# Side-chain recognition between a minibinder and an eIF-2B alpha-related protein

The target is a Thermosipho protein, or one domain of it, related to the alpha subunit of translation initiation factor eIF-2B. All structures and binding outcomes described here are computational predictions, and none comes from an assay.

Target sequence: MIENFKKLTIQGSHEIAEWILENIKNIEDKESILKEMIKLKPEMQVIKWIYKMIKENKDINNIKEILDTTFENTIKNAKKFLNFDAKVMTISNSRTLEYFFKTHNKKLEIYIPESNPGGEGKILYKNLLNYKKNVYLINDFEVHRYIENCDYVIIGADSVGENGVINKVGSKLLAILSKNFNIPFFVIADQTKFTEVVTEKDRMFEIVPNNLITAIISG

Starting design: GKYEDFEKVKTIKQMRKVMRKNIKILKEYLKNIKKTPLKELEEFFDDMQELVIAGYKYFPNSPNPNDAKLLSEFLALYIRVRRGYKRRK

Predicted structure:
Amino acid sequence: MIENFKKLTIQGSHEIAEWILENIKNIEDKESILKEMIKLKPEMQVIKWIYKMIKENKDINNIKEILDTTFENTIKNAKKFLNFDAKVMTISNSRTLEYFFKTHNKKLEIYIPESNPGGEGKILYKNLLNYKKNVYLINDFEVHRYIENCDYVIIGADSVGENGVINKVGSKLLAILSKNFNIPFFVIADQTKFTEVVTEKDRMFEIVPNNLITAIISG
Amino acid sequence: GKYEDFEKVKTIKQMRKVMRKNIKILKEYLKNIKKTPLKELEEFFDDMQELVIAGYKYFPNSPNPNDAKLLSEFLALYIRVRRGYKRRK
């Protein structure tokens, strides 16, 4: 299990959580393997959340129900609070944002930088294009040109804490630009992403401080 | 000023009142967007960002579905005023 987990290099937090729950059912020492996964991906709060649920003796089906419920409620809340046509910028490949855009009933014009290193924005772009959404892939160094005419920015999160939000590197740049142009900057994150304090170790992530965030939408 | 009253807000009822007041103000800015000094609009946008933050503090746990509609209407109007400002600039 752990060797296959190490191969998950471009998947987001929600997708990794689903993979863990699918593959951990028959593991005898779930706590030991989850501790090792936390060491490998410490920015992904959802893994720590699964570990906590296992320590509280919740079964895998109950853990999956909780994960699905907060995911769905978060998306419902985001669509309810952002219920208008808009030009929107995002970054990376958040499963939560993918489903927010896929299921949104208002006309959104969506701008996505490639999101290097990794190029996760290309994946989200292709998925949204397949859903027949109005989506544009842009270069990472072009974000300042397009963001000025966007109505809001919305990003996912790997962790949400009292000191800020961890997300894909480039997220803080979008937040700084958003403040400069008076554009609302939103974070969408289900309840499994919340913790007290966030810290980053991997150069693929960064902390967006709370003073650059307009609001965190959850459910 | 009329749009900064949110700093004194302590209840959801007070937040609804402040939001409705600022919706009216935003509608007036839309009517007068070409005549309003750009610096006045820039200062207004700073205050409105704080109002959006306050709205999300009070409304996400509200059982009243009209609170989500109120916040969404406010944000849609703010965006339209901001677009008007951008076209002038």

The starting design is an 89-residue minibinder that meets the target with its second and third helices. From helix 2, Tyr56 lies against target Phe81, Phe186, Ala215 and Ile217, while Gln49 hydrogen-bonds to target Asn182. Helix 3 lays Leu71, Leu75 and Ile79 across target Phe81, Phe84 and Phe186. On the same helix, Ser72, Tyr78 and Arg82 hydrogen-bond to the target backbone, and Arg83 forms a salt bridge with target Asp151. Each mutant is made from the running best, initially this design, and compared with it.

(1) Carrying tryptophan in place of Ile79, the binder is predicted to interact with the target far more weakly than the running best does. Isoleucine, on helix 3, fits against target Phe84 and Asp151, whereas the mutant has no reliably modelled placement. The indole ring may be too bulky for this site. Ile79 stays.

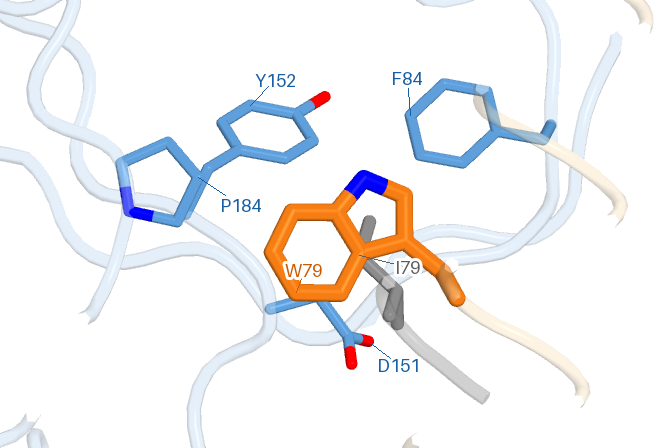
Tryptophan in place of Ile79 is shown with target Phe84, Asp151, Tyr152 and Pro184, the old side chain in gray, the new in orange and the target residues in blue. Throughout, dashed lines are the polar contacts of just the one model drawn; the discussion ignores those that don't recur across predictions.

(2) The variant with valine in place of Pro60, tyrosine in place of both Ala68 and Leu71, and valine in place of Arg83 is expected to lose much of its affinity. Before substitution, Pro60 on helix 2 grazes target Phe81, Ala68 and Leu71 on helix 3 rest against it, and Arg83 pairs with target Asp151. The mutant cannot be placed with confidence. Crowding around Phe81 and removal of the salt bridge are both plausible causes, and the set is dropped.

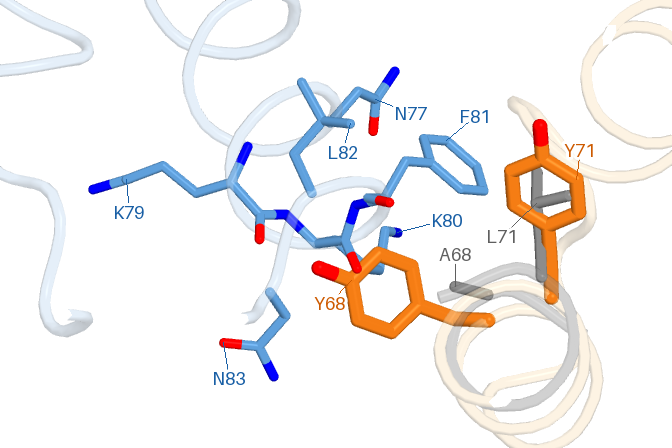
Tyrosines in place of Ala68 and Leu71 are laid onto the earlier design's pose, near target Lys80, Phe81 and Asn83.

(3) With phenylalanine in place of both Leu71 and Tyr78, tryptophan in place of Ile79 and lysine in place of Arg83, modelled binding drops steeply. These helix 3 positions originally meet target Phe81, Asn182, Phe84 and Asp151, and their new contacts are uncertain. Phenylalanine lacks the hydroxyl through which Tyr78 bonds to the backbone of target Asn182. The tryptophan alone was damaging in mutant 1, however, so its companions cannot be judged. None is kept.

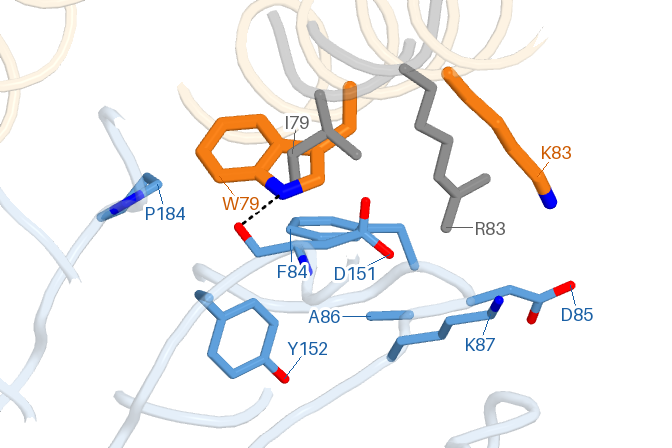
Tryptophan in place of Ile79 and lysine in place of Arg83 appear with target Phe84, Asp85, Asp151 and Tyr152.

(4) The mutant with glutamate in place of Ala76 looks like an improvement in predicted binding. This helix 3 position leans on target Phe84 both before and after, so the contacts do not explain the gain. The longer side chain may offer its methylene groups to the ring while leaving its charge in water. This mutant becomes the running best.

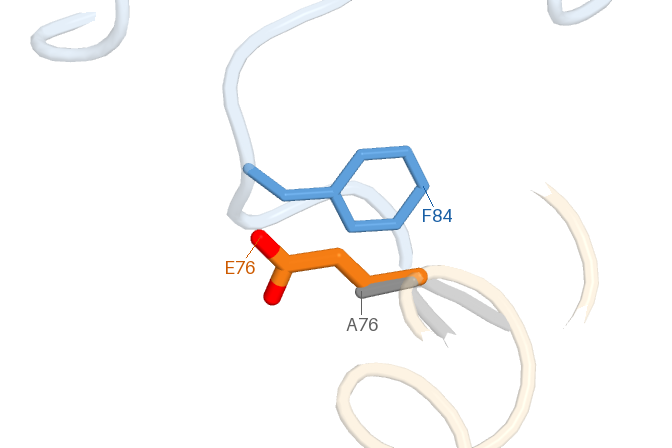
Glutamate in place of Ala76 is shown beside target Phe84.

(5) For valine in place of Leu71, the computed binding outlook is likely neutral. Valine is shorter by one carbon but still reaches target Phe81 from helix 3, which suggests some latitude in the size of an aliphatic residue here. The running best keeps Leu71.

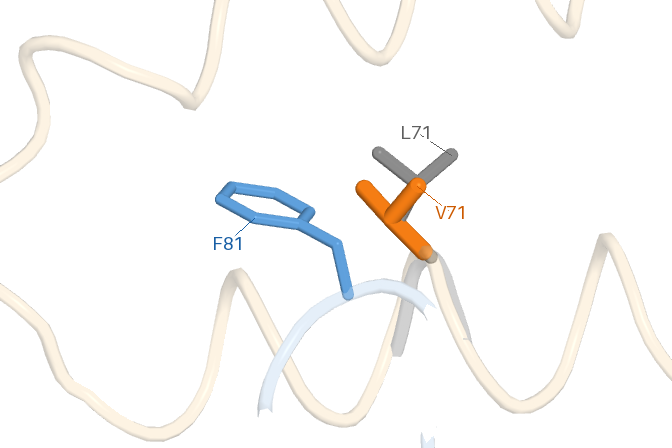
Valine in place of Leu71 is shown beside target Phe81.

(6) Carrying histidine in place of Ile79, the binder forms a predicted interaction far weaker than that of the running best. The fit of isoleucine against target Phe84 and Asp151 gives way to an uncertain binding mode. Histidine is much smaller than tryptophan, so bulk alone seems an incomplete explanation. The site may prefer an aliphatic group to a flat ring bearing nitrogen, and Ile79 is retained.

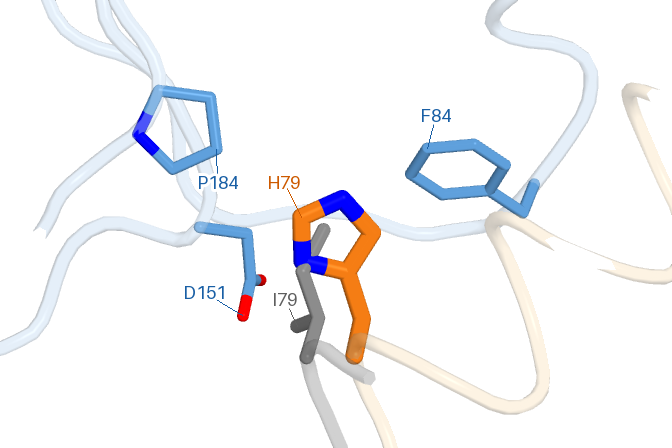
Histidine in place of Ile79 is drawn with target Phe84, Asp151 and Pro184.

(7) The variant with aspartate in place of Tyr56, proline in place of Leu71, tyrosine in place of Glu76 and tryptophan in place of Arg82 is predicted to suffer a large loss of affinity. The replaced residues cover target Phe81, Phe84 and Phe186 and bond to the backbone of target Phe181, and no dependable complex emerges without them. Aspartate brings charge to a nonpolar patch, proline tends to break helices, and tryptophan cannot reproduce the hydrogen bonding of arginine. Any of these could contribute, and the running best stands.

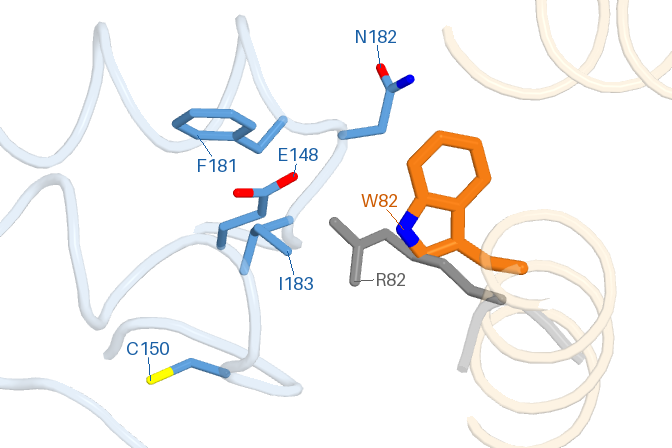
Tryptophan in place of Arg82 is drawn with target Glu148, Cys150, Phe181, Asn182 and Ile183.

(8) With valine in place of Pro60, modelled binding rises. Either residue only brushes target Phe81 from helix 2. Elsewhere, binder Phe45 gains contact with target Asn182, while binder Tyr56 leaves target Phe186 and binder Lys86 loses its hydrogen bond to the backbone of target Glu148. These shifts give no clear explanation, although removing proline may let the helix settle differently. Val60 is carried forward, and the loss in mutant 2 probably arose from the other substitutions there.

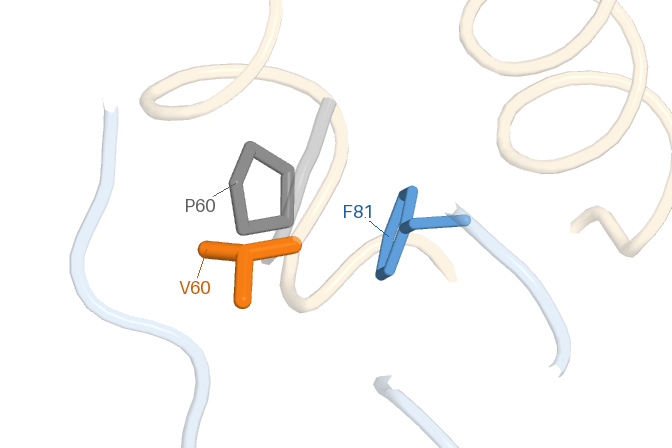
Valine in place of Pro60 is shown with target Phe81.

(9) The mutant with phenylalanine in place of Gln49 looks, in the prediction, like an even trade. Glutamine on helix 2 now only skims the target, whereas the ring lies against target Asn182, Ile183 and Pro184. Binder Asp46 gains a hydrogen bond to that asparagine, but other contacts lapse, including that of binder Val52 with target Thr214. Gains and losses may cancel, and the running best is unchanged.

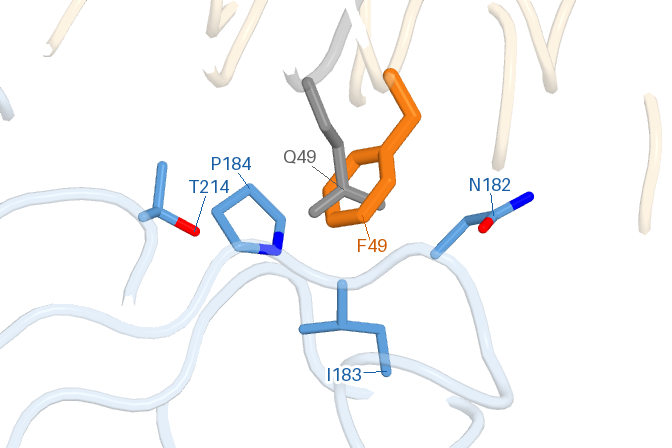
Phenylalanine in place of Gln49 appears with target Asn182, Ile183, Pro184 and Thr214.

(10) For threonine in place of Phe59, asparagine in place of Ser72, phenylalanine in place of Leu75 and methionine in place of Arg82, the computed outlook is strongly negative. Position 59 on helix 2 remains marginal. On helix 3, Asn72 bonds to the target backbone at Lys80 instead of Phe81, keeping the bond at Asn83, and Phe75 adds target Phe81, Leu82 and Pro184 to the partners of leucine. Met82 forfeits arginine's hydrogen bonds to the backbone of target Glu148, Cys150 and Phe181. Broader packing may fail to repay that loss, though no substitution is isolated. The set is dropped.

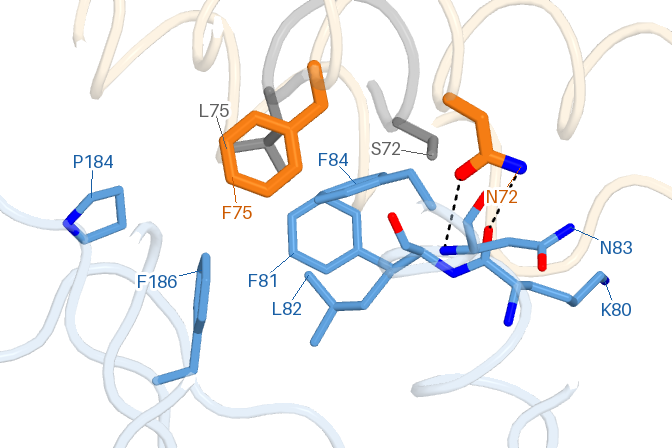
Asparagine in place of Ser72 and phenylalanine in place of Leu75 are shown with target Lys80, Phe81, Asn83, Phe84 and Phe186.

(11) Carrying leucine in place of Val60, arginine in place of Leu71, glutamine in place of Glu76 and leucine in place of Ile79, the binder is predicted to hold the target far more weakly. Leu60 makes no lasting contact, while the changed helix 3 positions keep their partners and Leu79 adds target Pro184. Binder Ala68 and Ser72, however, both lose hold of target Phe81. A charged arginine beside that ring might disturb the local fit, but the cause is unresolved. The running best stands.

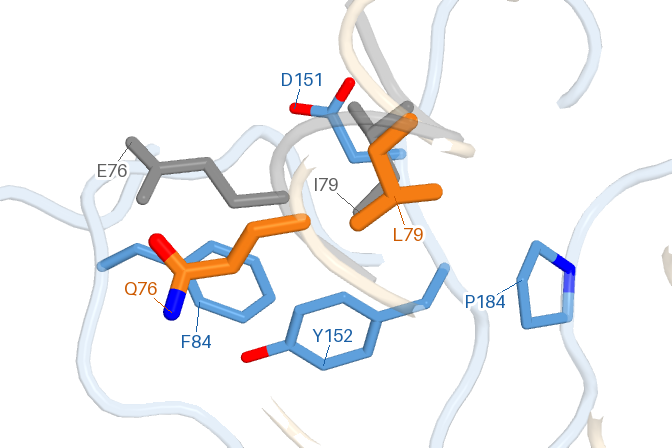
Leucine in place of Ile79 and glutamine in place of Glu76 appear with target Phe84, Asp151, Tyr152 and Pro184.

(12) The variant with leucine in place of Phe45 is expected to keep about the affinity of the running best. Phenylalanine on helix 2 touches target Asn182, whereas leucine has no consistent partner, and packing shifts around target Phe186, Thr214 and Ile217. The aromatic contact appears dispensable, but the substitution brings no advantage and the running best is unchanged.

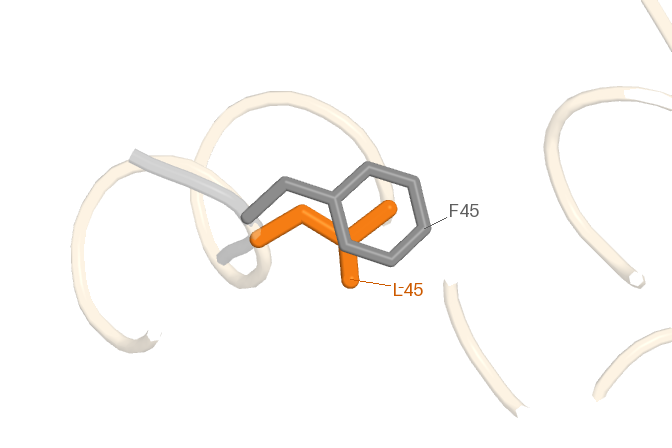
Leucine in place of Phe45 is shown with the old binder laid onto the new pose and no target residue near enough to draw.

(13) With lysine in place of Ile53, modelled binding rises. This helix 2 position exchanges packing against target Thr214 for a hydrogen bond to the backbone of target Ile213, plausibly because lysine can extend its amino group to a carbonyl. Binder Asp46 also gains a salt bridge with target Lys179, binder Gln49 a hydrogen bond to target Thr214, and binder Phe59 contact with target Phe81. The benefit may therefore be spread along the helix. This mutant becomes the running best.

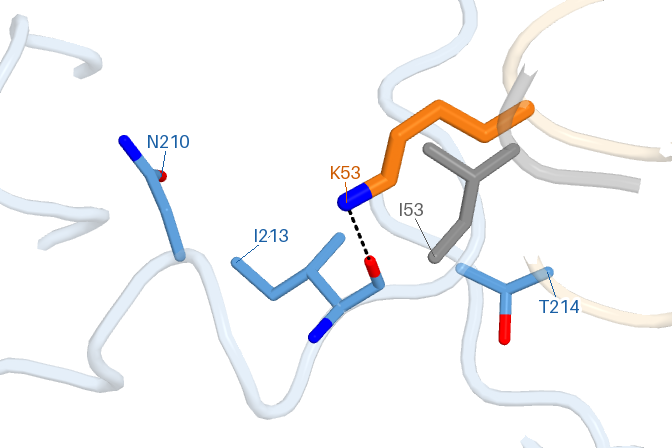
Lysine in place of Ile53 is drawn with target Asn210, Ile213 and Thr214.

(14) The mutant with phenylalanine in place of both Gln49 and Tyr56, isoleucine in place of Lys53 and methionine in place of Leu71 looks like a step forward in predicted binding. Positions 49, 53 and 56 all surrender hydrogen bonds. Phe49 instead covers target Asn182, Ile183 and Pro184, and Phe56 nestles among target Phe81, Phe186, Thr214 and Ala215. Ile53 scarcely reaches the target, Met71 maintains contact with target Phe81, and binder Asp46 trades its salt bridge for a hydrogen bond to target Asn182. Helix 2 seems to profit from a more nonpolar fit, although Phe49 alone was neutral and the credit cannot be divided. All four substitutions are carried forward.

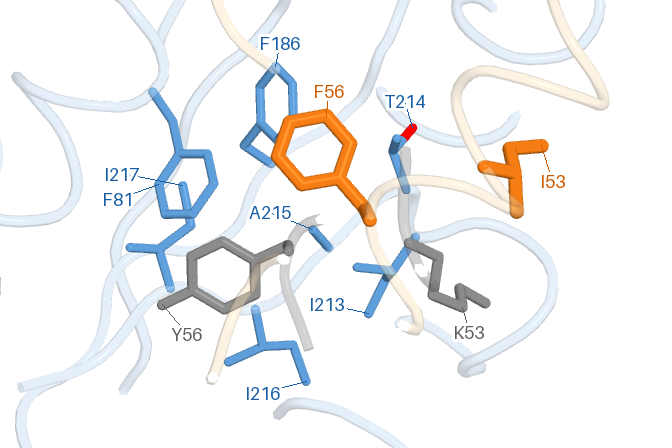
Phenylalanine in place of Tyr56 and isoleucine in place of Lys53 are shown with target Phe81, Phe186, Ile213, Thr214 and Ala215.

(15) For arginine in place of Glu4, lysine in place of Glu42 and leucine in place of both Phe45 and Lys86, the computed outlook is likely positive. Position 4, in a loop, stays clear of the target. On helix 2, Lys42 gains a glancing contact with target Asn182 and Leu45 gives one up. On helix 3, Leu86 remains against target Glu148 but loses lysine's packing and hydrogen bond with target Asn149. These contacts do not account for the gain, though a more positive net charge might suit the acidic residues at the target site. The set is kept.

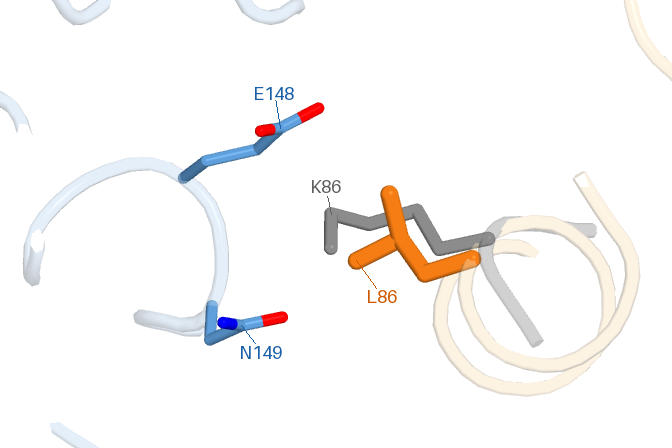
Leucine in place of Lys86 is shown with target Glu148 and Asn149.

Mutant 15 is the best design overall, with a confidently modelled interface and predicted binding far better than that of the start. It differs from the start by Arg4, Lys42, Leu45, Phe49, Phe56, Val60, Met71, Glu76 and Leu86.

Final design: GKYRDFEKVKTIKQMRKVMRKNIKILKEYLKNIKKTPLKELKEFLDDMFELVIAGFKYFVNSPNPNDAKLMSEFLELYIRVRRGYLRRK

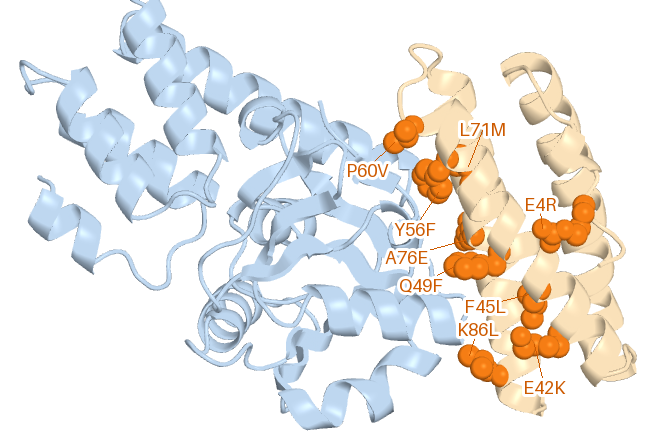
The whole final complex is shown with the target in pale blue, the binder in pale orange and the side chains that differ from the start as orange spheres.

The predictions favor a binder that covers target Phe81, Phe84, Pro184 and Phe186 with nonpolar side chains: aromatic rings at binder positions 49 and 56, and leucine, isoleucine or methionine as found in Met71, Leu75 and Ile79. At the margins of that patch, they favor valine over proline at binder position 60 and glutamate over alanine at 76. Lysine at 53 helps alongside Gln49 and Tyr56, but the best design does without it.

The favored designs also keep polar groups for the target's exposed backbone and acidic side chains. Binder Ser72, Tyr78 and Arg82 supply hydrogen bonds to that backbone and Arg83 pairs with target Asp151, although none was varied alone. In the final design, binder Lys89 also pairs with target Glu148. The clearest substitutions to avoid are tryptophan and histidine at binder position 79. On the weaker evidence of combined mutants, the predictions also discourage charge at 56 or 71, a bulky residue at 68, proline within helix 3 and removal of Arg82.